# Designing a nanobody against a putative Fis-like DNA-binding protein from Hahellaceae

Target sequence: MNTETLASSTTESLADTGRPSCQLYVDQKDKPGTLRDSVDQSLARYFGQLDGLEVRDIYNMVLSEVEAPLMEQTLRFTRNNQTRAAEILGLNRGTLRKKLKQYGLL

Starting nanobody, numbered sequentially along the chain: QVQLQESGGGLVQAGGSLRLSCAASGTPIVLNVMGWYRQAPGKERELVASITPFGGTNYADSVKGRFTISRDNAKNTVYLQMNSLKPEDTAVYYCAVSTSYVAYREEDYDYWGQGTQVTVSS

In silico complex, binder last:
């Protein structure tokens, strides 16, 4: 198939591999980027949707979006061993249990 | 004052599909966590699905792969597409909204709709 996708692969959004622009663009929109990229894209979309609405107190809202799956995935990895999860997370047991209760994982 | 109105419930045969809608007023849903809960007779209300302002979704294990939550911020409406329905899905379905940053448990949701009945016949 012709790879003359320069018009269709304008290379602006999905193929950030750090490669020269003359290489063929691979359109894999469903591939996740890095964790940082995912957060950045979600926030850009969120702020773009506000359309003049005021927002407050989003710091904790944004952090909980990452912290909740961090807790859940760590518990899954340790098969619900909270002591081991606390070690992996770098938290003491009391702090871990408080966060687990907050996220409904106890 | 926030108000939520569910619609789209009804009677459906097992294997069928329904789409629930929840029209919100009094708050732009782009700012809020939205959830669908259900309660079968004699049972506790349970989370079915939730969606955050950032598009993150969460589903009960019993509905994963069959149900999809989505939202249309322009219409201020959240949806629950229910496919491959089973008699066990029979319940009153409630739309809920949380105005706080933590919405992982039922008590985190501040406003609730009146519910819509879904009945799945065998």
């Amino acid at each position: 198939m012709n790879t003359e996708t320069l018009a269709s692969s304008t290379t602006e959004s999905l193929a950030d591999t750090g490669r020269p622009s003359c290489q063929l663009y691979v359109d894999q929109k469903d591939k996740p980027g890095t964790l940082r990229d995912s957060v950045d894209q979600s926030l850009a979309r969120y702020f773009g949707q506000l359309d003049g609405l005021e927002v407050r107190d989003i710091y904790n809202m944004v952090l909980s979006e990452v912290e909740a799956p961090l807790m859940e995935q760590t518990l899954r990895f340790t098969r619900n061993n909270q002591t081991r999860a606390a070690e992996i997370l770098g938290l003491n047991r009391g702090t871990l249990r408080k966060k687990l209760k907050q996220y409904g994982l106890l | 004052q926030v108000q939520l109105q569910e619609s789209g419930g009804g009677l459906v045969q097992a294997g069928g599909s329904l789409r629930l809608s929840c029209a919100a007023s009094g708050t732009p849903i782009v700012l809020n966590v939205m959830g669908w809960y259900r309660q079968a007779p004699g049972k506790e209300r349970e989370l079915v699905a939730s969606i955050t302002p950032f598009g993150g979704t969460n589903y009960a294990d019993s509905v994963k792969g069959r149900f999809t939550i989505s939202r249309d911020n322009a219409k201020n409406t959240v949806y629950l597409q229910m496919n491959s329905l089973k008699p066990e899905d029979t319940a009153v379905y409630y739309c809920a909204v949380s105005t706080s940053y933590v919405a992982y448990r039922e008590e985190d949701y501040d406003y609730w709709g009146q519910g819509t009945q879904v009945t799945v016949s065998s």

Every structure and binding effect here is a computed prediction, and nothing has been measured.

## The target's helices and the three CDRs

The first candidate makes the substitution Y104F in CDR3, where the tyrosine lies against the target's A68 and Y103 and hydrogen-bonds to the backbone of S64. Predicted binding stays about level, so the starting design remains the incumbent. Phenylalanine loses the hydrogen bond but touches the same residues, suggesting that the hydroxyl is dispensable.

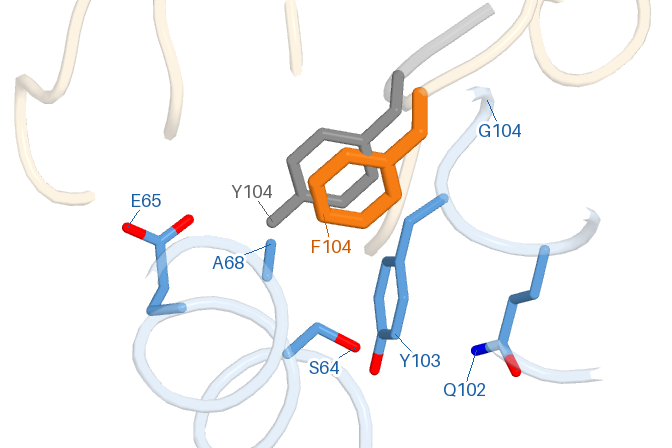
Y104F near the target's S64, A68 and Y103, with the old side chain gray, the new one orange and target residues blue. These views use one predicted model apiece and draw its polar contacts as dashes; the text goes by what most predictions agree on, which may be fewer bonds.

Next comes V30I in CDR1, at a valine touching the target's Q49. This is expected to help, and it becomes the incumbent. Isoleucine also reaches the target's Y46 and L50, and its backbone hydrogen-bonds to Y46. The extra carbon probably fills a hydrophobic nook, outweighing hydrogen bonds lost by the binder's N73 and Y104.

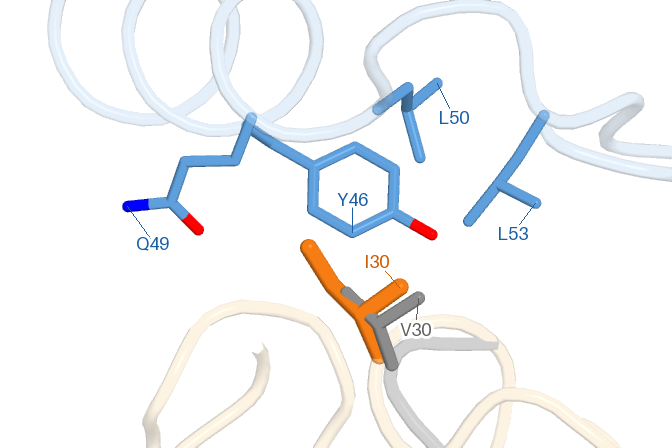
V30I beside the target's Y46, Q49 and L50.

In CDR2, P53K replaces a proline resting on the target's Y46 and M61. The substitution is expected to hurt. Lysine keeps M61 but loses Y46, and may loosen a loop that proline held in shape.

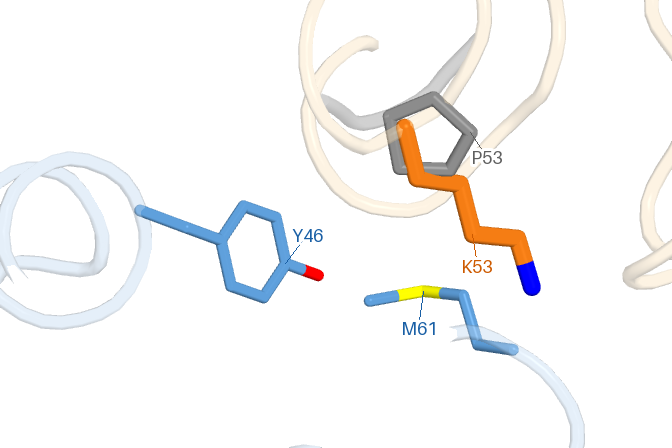
P53K with the target's Y46 and M61.

P53F changes the same proline, together with Y104I at the tyrosine beside the target's A68 and Y103. The pair is expected to hurt as well. Phenylalanine also loses Y46, while isoleucine trades the target's A68 for G104. Either could be responsible, though the Y46 loss echoes the lysine result.

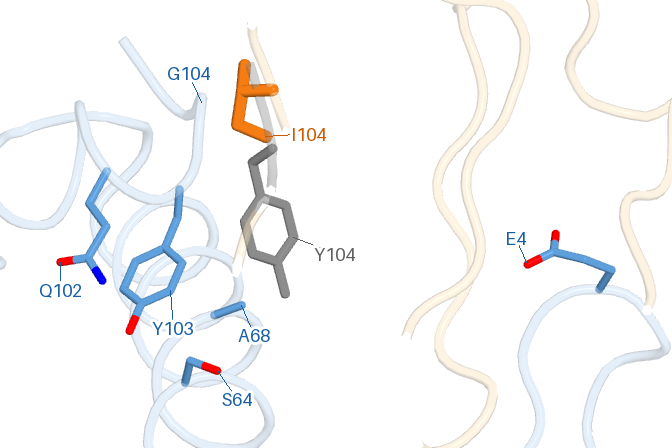
Y104I near the target's A68, Y103 and G104.

P28R alters a CDR1 proline that leans on the target's L53. No real change in binding is expected, and the incumbent stays. Arginine still touches that leucine, and its charge gains no evident partner.

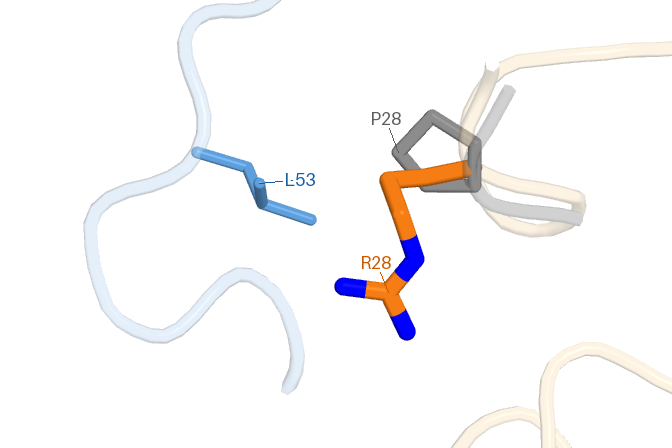
P28R next to the target's L53.

With I30F, an aromatic ring replaces the isoleucine nestled among the target's Y46, Q49 and L50. The prediction is that it hurts. Phenylalanine touches the target's L50 and L53 but leaves Y46 and Q49, giving up the backbone hydrogen bond. The ring is probably too bulky for the nook.

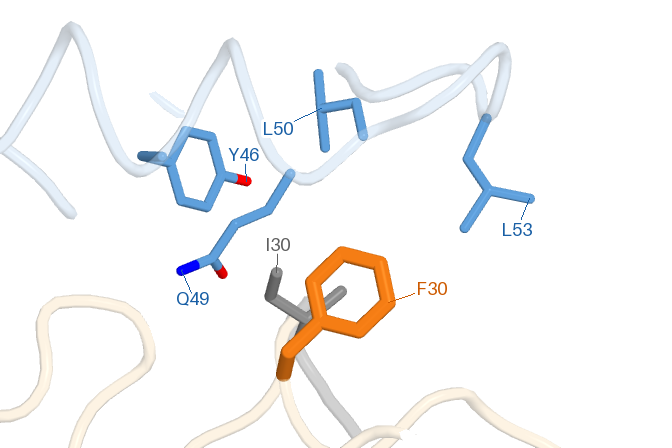
I30F among the target's Y46, Q49, L50 and L53.

## Around the target's 53–57 loop and C-terminal end

The next candidate combines L31I and Y101H. The binder's L31 contacts the target's V55, while Y101 touches D57 and M61 and hydrogen-bonds with R56 and S64. Together the substitutions are expected to hurt. Isoleucine only grazes the target, histidine loses D57 and S64, and the binder's I30 comes away from Y46. A looser fit along this stretch may be the cause.

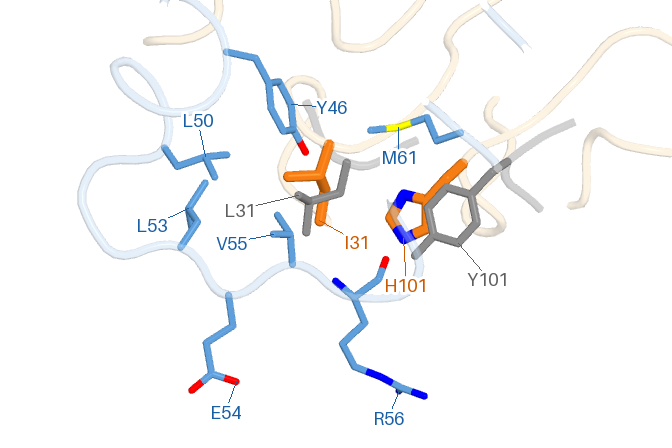
Y101H and L31I around the target's V55, R56 and M61.

Y104R puts a charge in place of the ring that meets the target's A68 and Y103. It is expected to make little difference and is not kept. Arginine retains Y103 and forms a salt bridge with the target's E72, which perhaps just offsets the lost A68 contact.

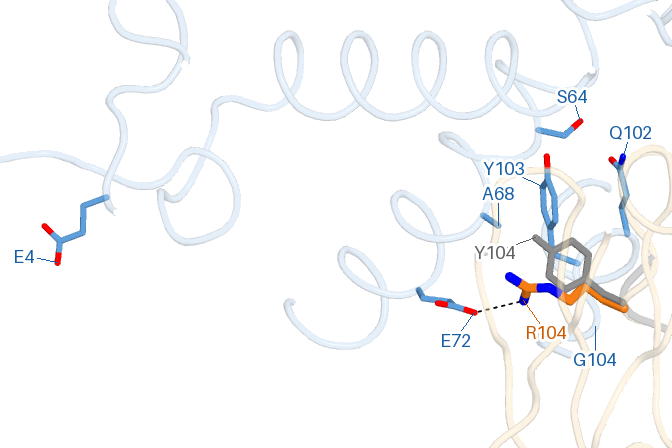
Y104R near the target's A68, E72 and Y103.

P28R returns alongside G56S and V102I. The proline touches the target's L53, the CDR2 glycine hardly reaches E65, and the CDR3 valine sits against Q102 and Y103. This combination is expected to help, and all three substitutions enter the incumbent. Serine hydrogen-bonds to the target's E65, isoleucine adds S64, and arginine keeps L53. Since P28R was neutral alone, the other two are likelier contributors, but neither is isolated.

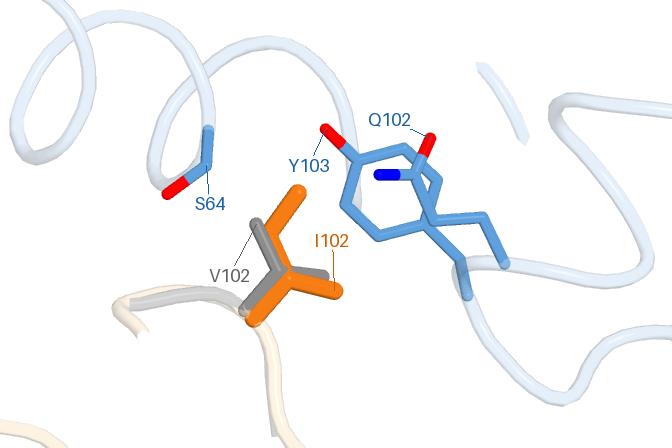
V102I beside the target's S64, Q102 and Y103.

## The surface around the target's M61 and E65

L31I, F54Y and R105Y arrive together. The leucine contacts the target's V55 and the arginine just brushes K101, while CDR2's F54 nestles among S42, L43, Y46, I58, M61, V62 and E65. The set is expected to hurt badly. Y54 and Y105 hydrogen-bond to the target's backbone at L43 and K101 respectively, but Y54 loses I58 and V62, and I31 makes scant contact. Burying a hydroxyl in a largely hydrophobic pocket may be costly, though the blame cannot be pinned on one substitution.

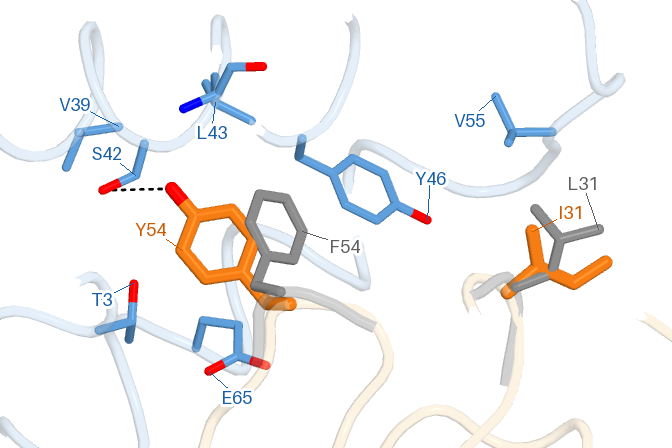
F54Y and L31I with the target's S42, L43, Y46, V55 and E65.

Y101F removes the hydroxyl from a ring now lying across the target's D57, N60 and M61. The expected effect is negligible, so tyrosine stays. Phenylalanine preserves those contacts, implying that the hydroxyl adds little.

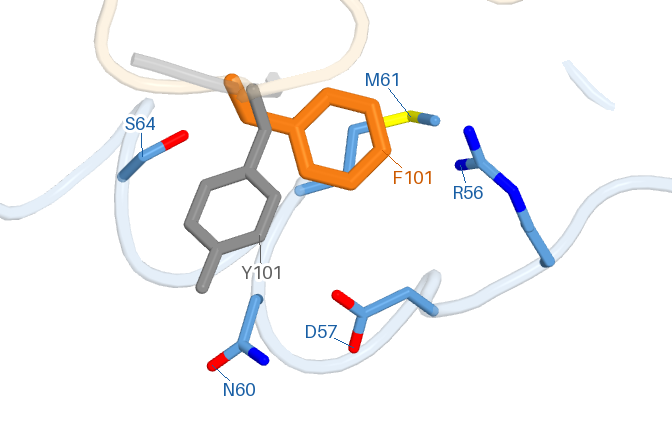
Y101F against the target's D57, N60 and M61.

Another candidate joins P53H, Y101S and I102T. The proline touches the target's Y46 and M61, the tyrosine D57, N60 and M61, and the isoleucine S64, Q102 and Y103. Overall they are expected neither to help nor to hurt, and the incumbent holds. Histidine keeps Y46, unlike lysine and phenylalanine before it. Serine retains the tyrosine's partners and hydrogen-bonds to D57, while threonine keeps only S64. Gains and losses may be cancelling.

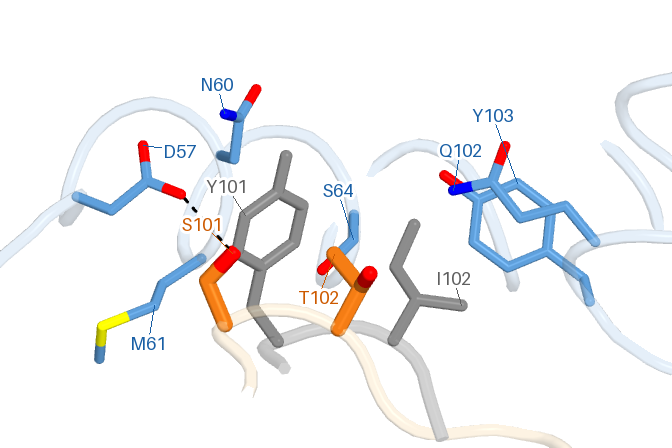
Y101S and I102T near the target's D57, N60, M61 and S64.

F54Y is then grouped with S56N and Y104F, changing the phenylalanine in the pocket, the serine bonded to the target's E65, and the tyrosine against Y103. These are expected to hurt severely. The complex cannot be modelled reliably, so there are no new contacts to interpret. Y104F was harmless earlier, which casts suspicion on the CDR2 substitutions.

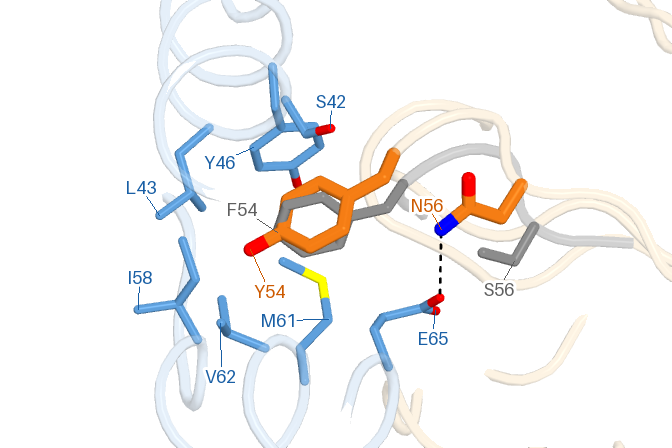
F54Y and S56N with the target's L43, Y46, M61 and E65.

F54L puts a smaller side chain in that pocket, while I102V restores valine where isoleucine touches the target's S64, Q102 and Y103. The pair is expected to help and becomes the incumbent. Leucine touches only Y46, M61 and E65, and valine gives up S64. The contacts do not readily explain the gain, although the binder's Y101 regains a hydrogen bond to the backbone of the target's R56. Leucine may let the loops settle more comfortably.

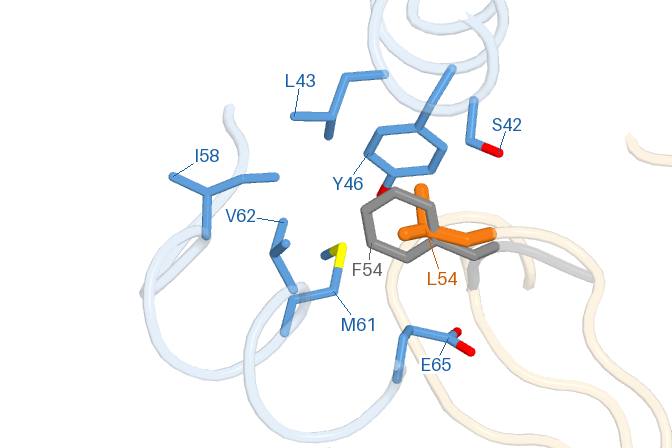
F54L among the target's Y46, M61, V62 and E65.

## The target's Y46 and R56

R28Y, I30V and Y101M form the next candidate. The arginine touches the target's L53, the isoleucine Y46, Q49 and L50, and the tyrosine R56, D57 and M61. In combination they are expected to hurt. Y28 keeps L53, but valine retains only L50, and methionine, now against I58 and M61, loses the bond to R56. Undoing the helpful V30I is a plausible part of the cost.

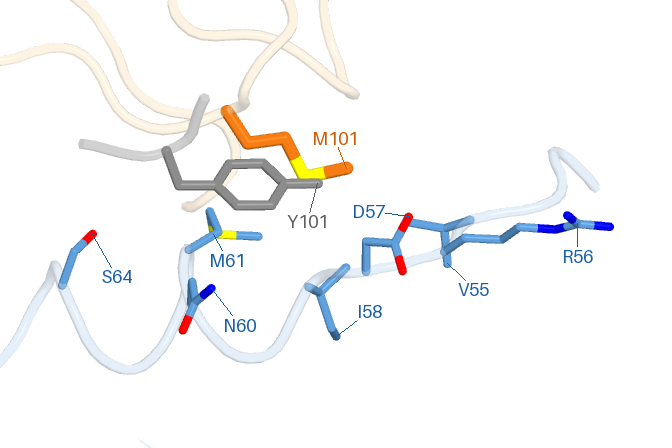
Y101M near the target's R56, D57, I58 and M61.

L54N and Y101R replace the leucine against the target's Y46, M61 and E65 and the tyrosine bonded to the backbone of R56. Here the substitutions are expected to hurt a great deal, and no dependable binding arrangement emerges. Asparagine may be too polar for the pocket, and the new arginine could be repelled by the target's R56, but both explanations are conjecture.

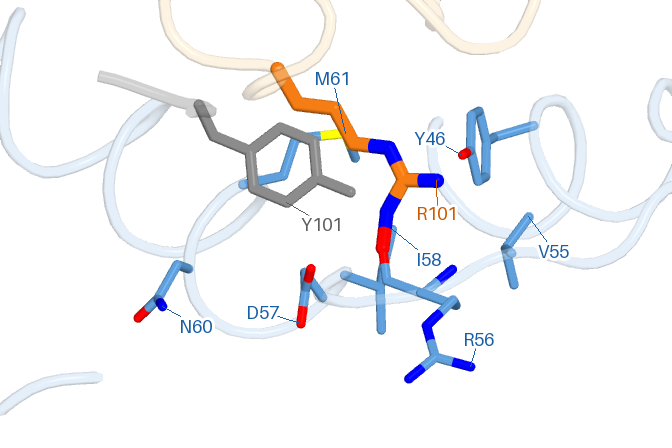
Y101R with the target's R56, D57 and M61.

P53M, S56Y and Y104S change the proline on the target's Y46 and M61, the serine bonded to E65, and the tyrosine on Y103. The trio is expected to hurt substantially. Methionine loses Y46, the new tyrosine only skims E65, and S104 exchanges the target's Y103 for a hydrogen bond to the backbone of Q102. These losses probably add up.

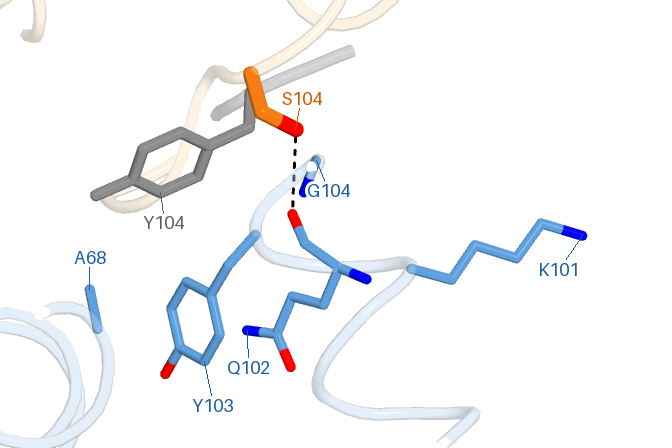
Y104S near the target's Q102, Y103 and G104.

## The whole interface

The best design is the incumbent formed by F54L and I102V. It differs from the start by P28R, V30I, F54L and G56S, has a confidently modelled interface, and is predicted to bind far better.

Final sequence: QVQLQESGGGLVQAGGSLRLSCAASGTRIILNVMGWYRQAPGKERELVASITPLGSTNYADSVKGRFTISRDNAKNTVYLQMNSLKPEDTAVYYCAVSTSYVAYREEDYDYWGQGTQVTVSS

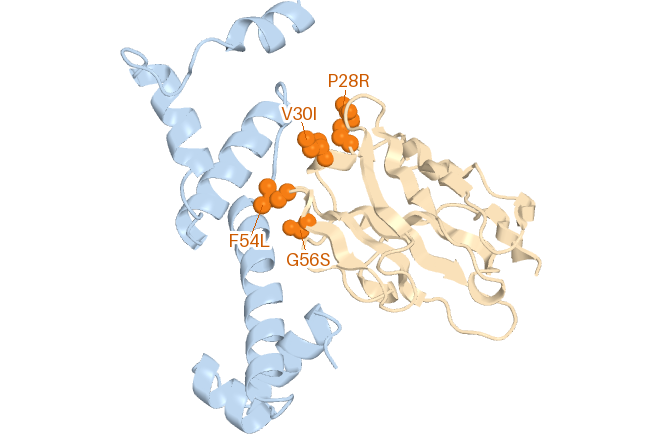
The final complex, with the target pale blue, the binder pale orange and side chains that differ from the start shown as orange spheres.

The predictions favor a binder that fits closely around the target's Y46 and M61. Binder position 30 does best with isoleucine, which reaches Y46, Q49 and L50. Proline suits position 53, and every candidate that lost its Y46 contact fared worse. Position 54 appears to want a nonpolar side chain, with leucine in the best design.

Polar contacts border this core. The binder's T52 and S56 hydrogen-bond to the target's E65, favoring small hydroxyl side chains there. The binder's L31, N32, T99 and Y101 all hydrogen-bond with the target's R56, and L31 also rests on V55. Position 101 accepts tyrosine or phenylalanine against the target's D57 and M61, while V102 and Y104 cover its Y103. Positions 28 and 104 show some latitude, each tolerating arginine.

The clearest things to avoid are phenylalanine at binder position 30 and lysine at 53. Isoleucine at 31, tyrosine or asparagine at 54, and side chains larger than serine at 56 also look unfavorable in the predictions, though each appeared only alongside other substitutions.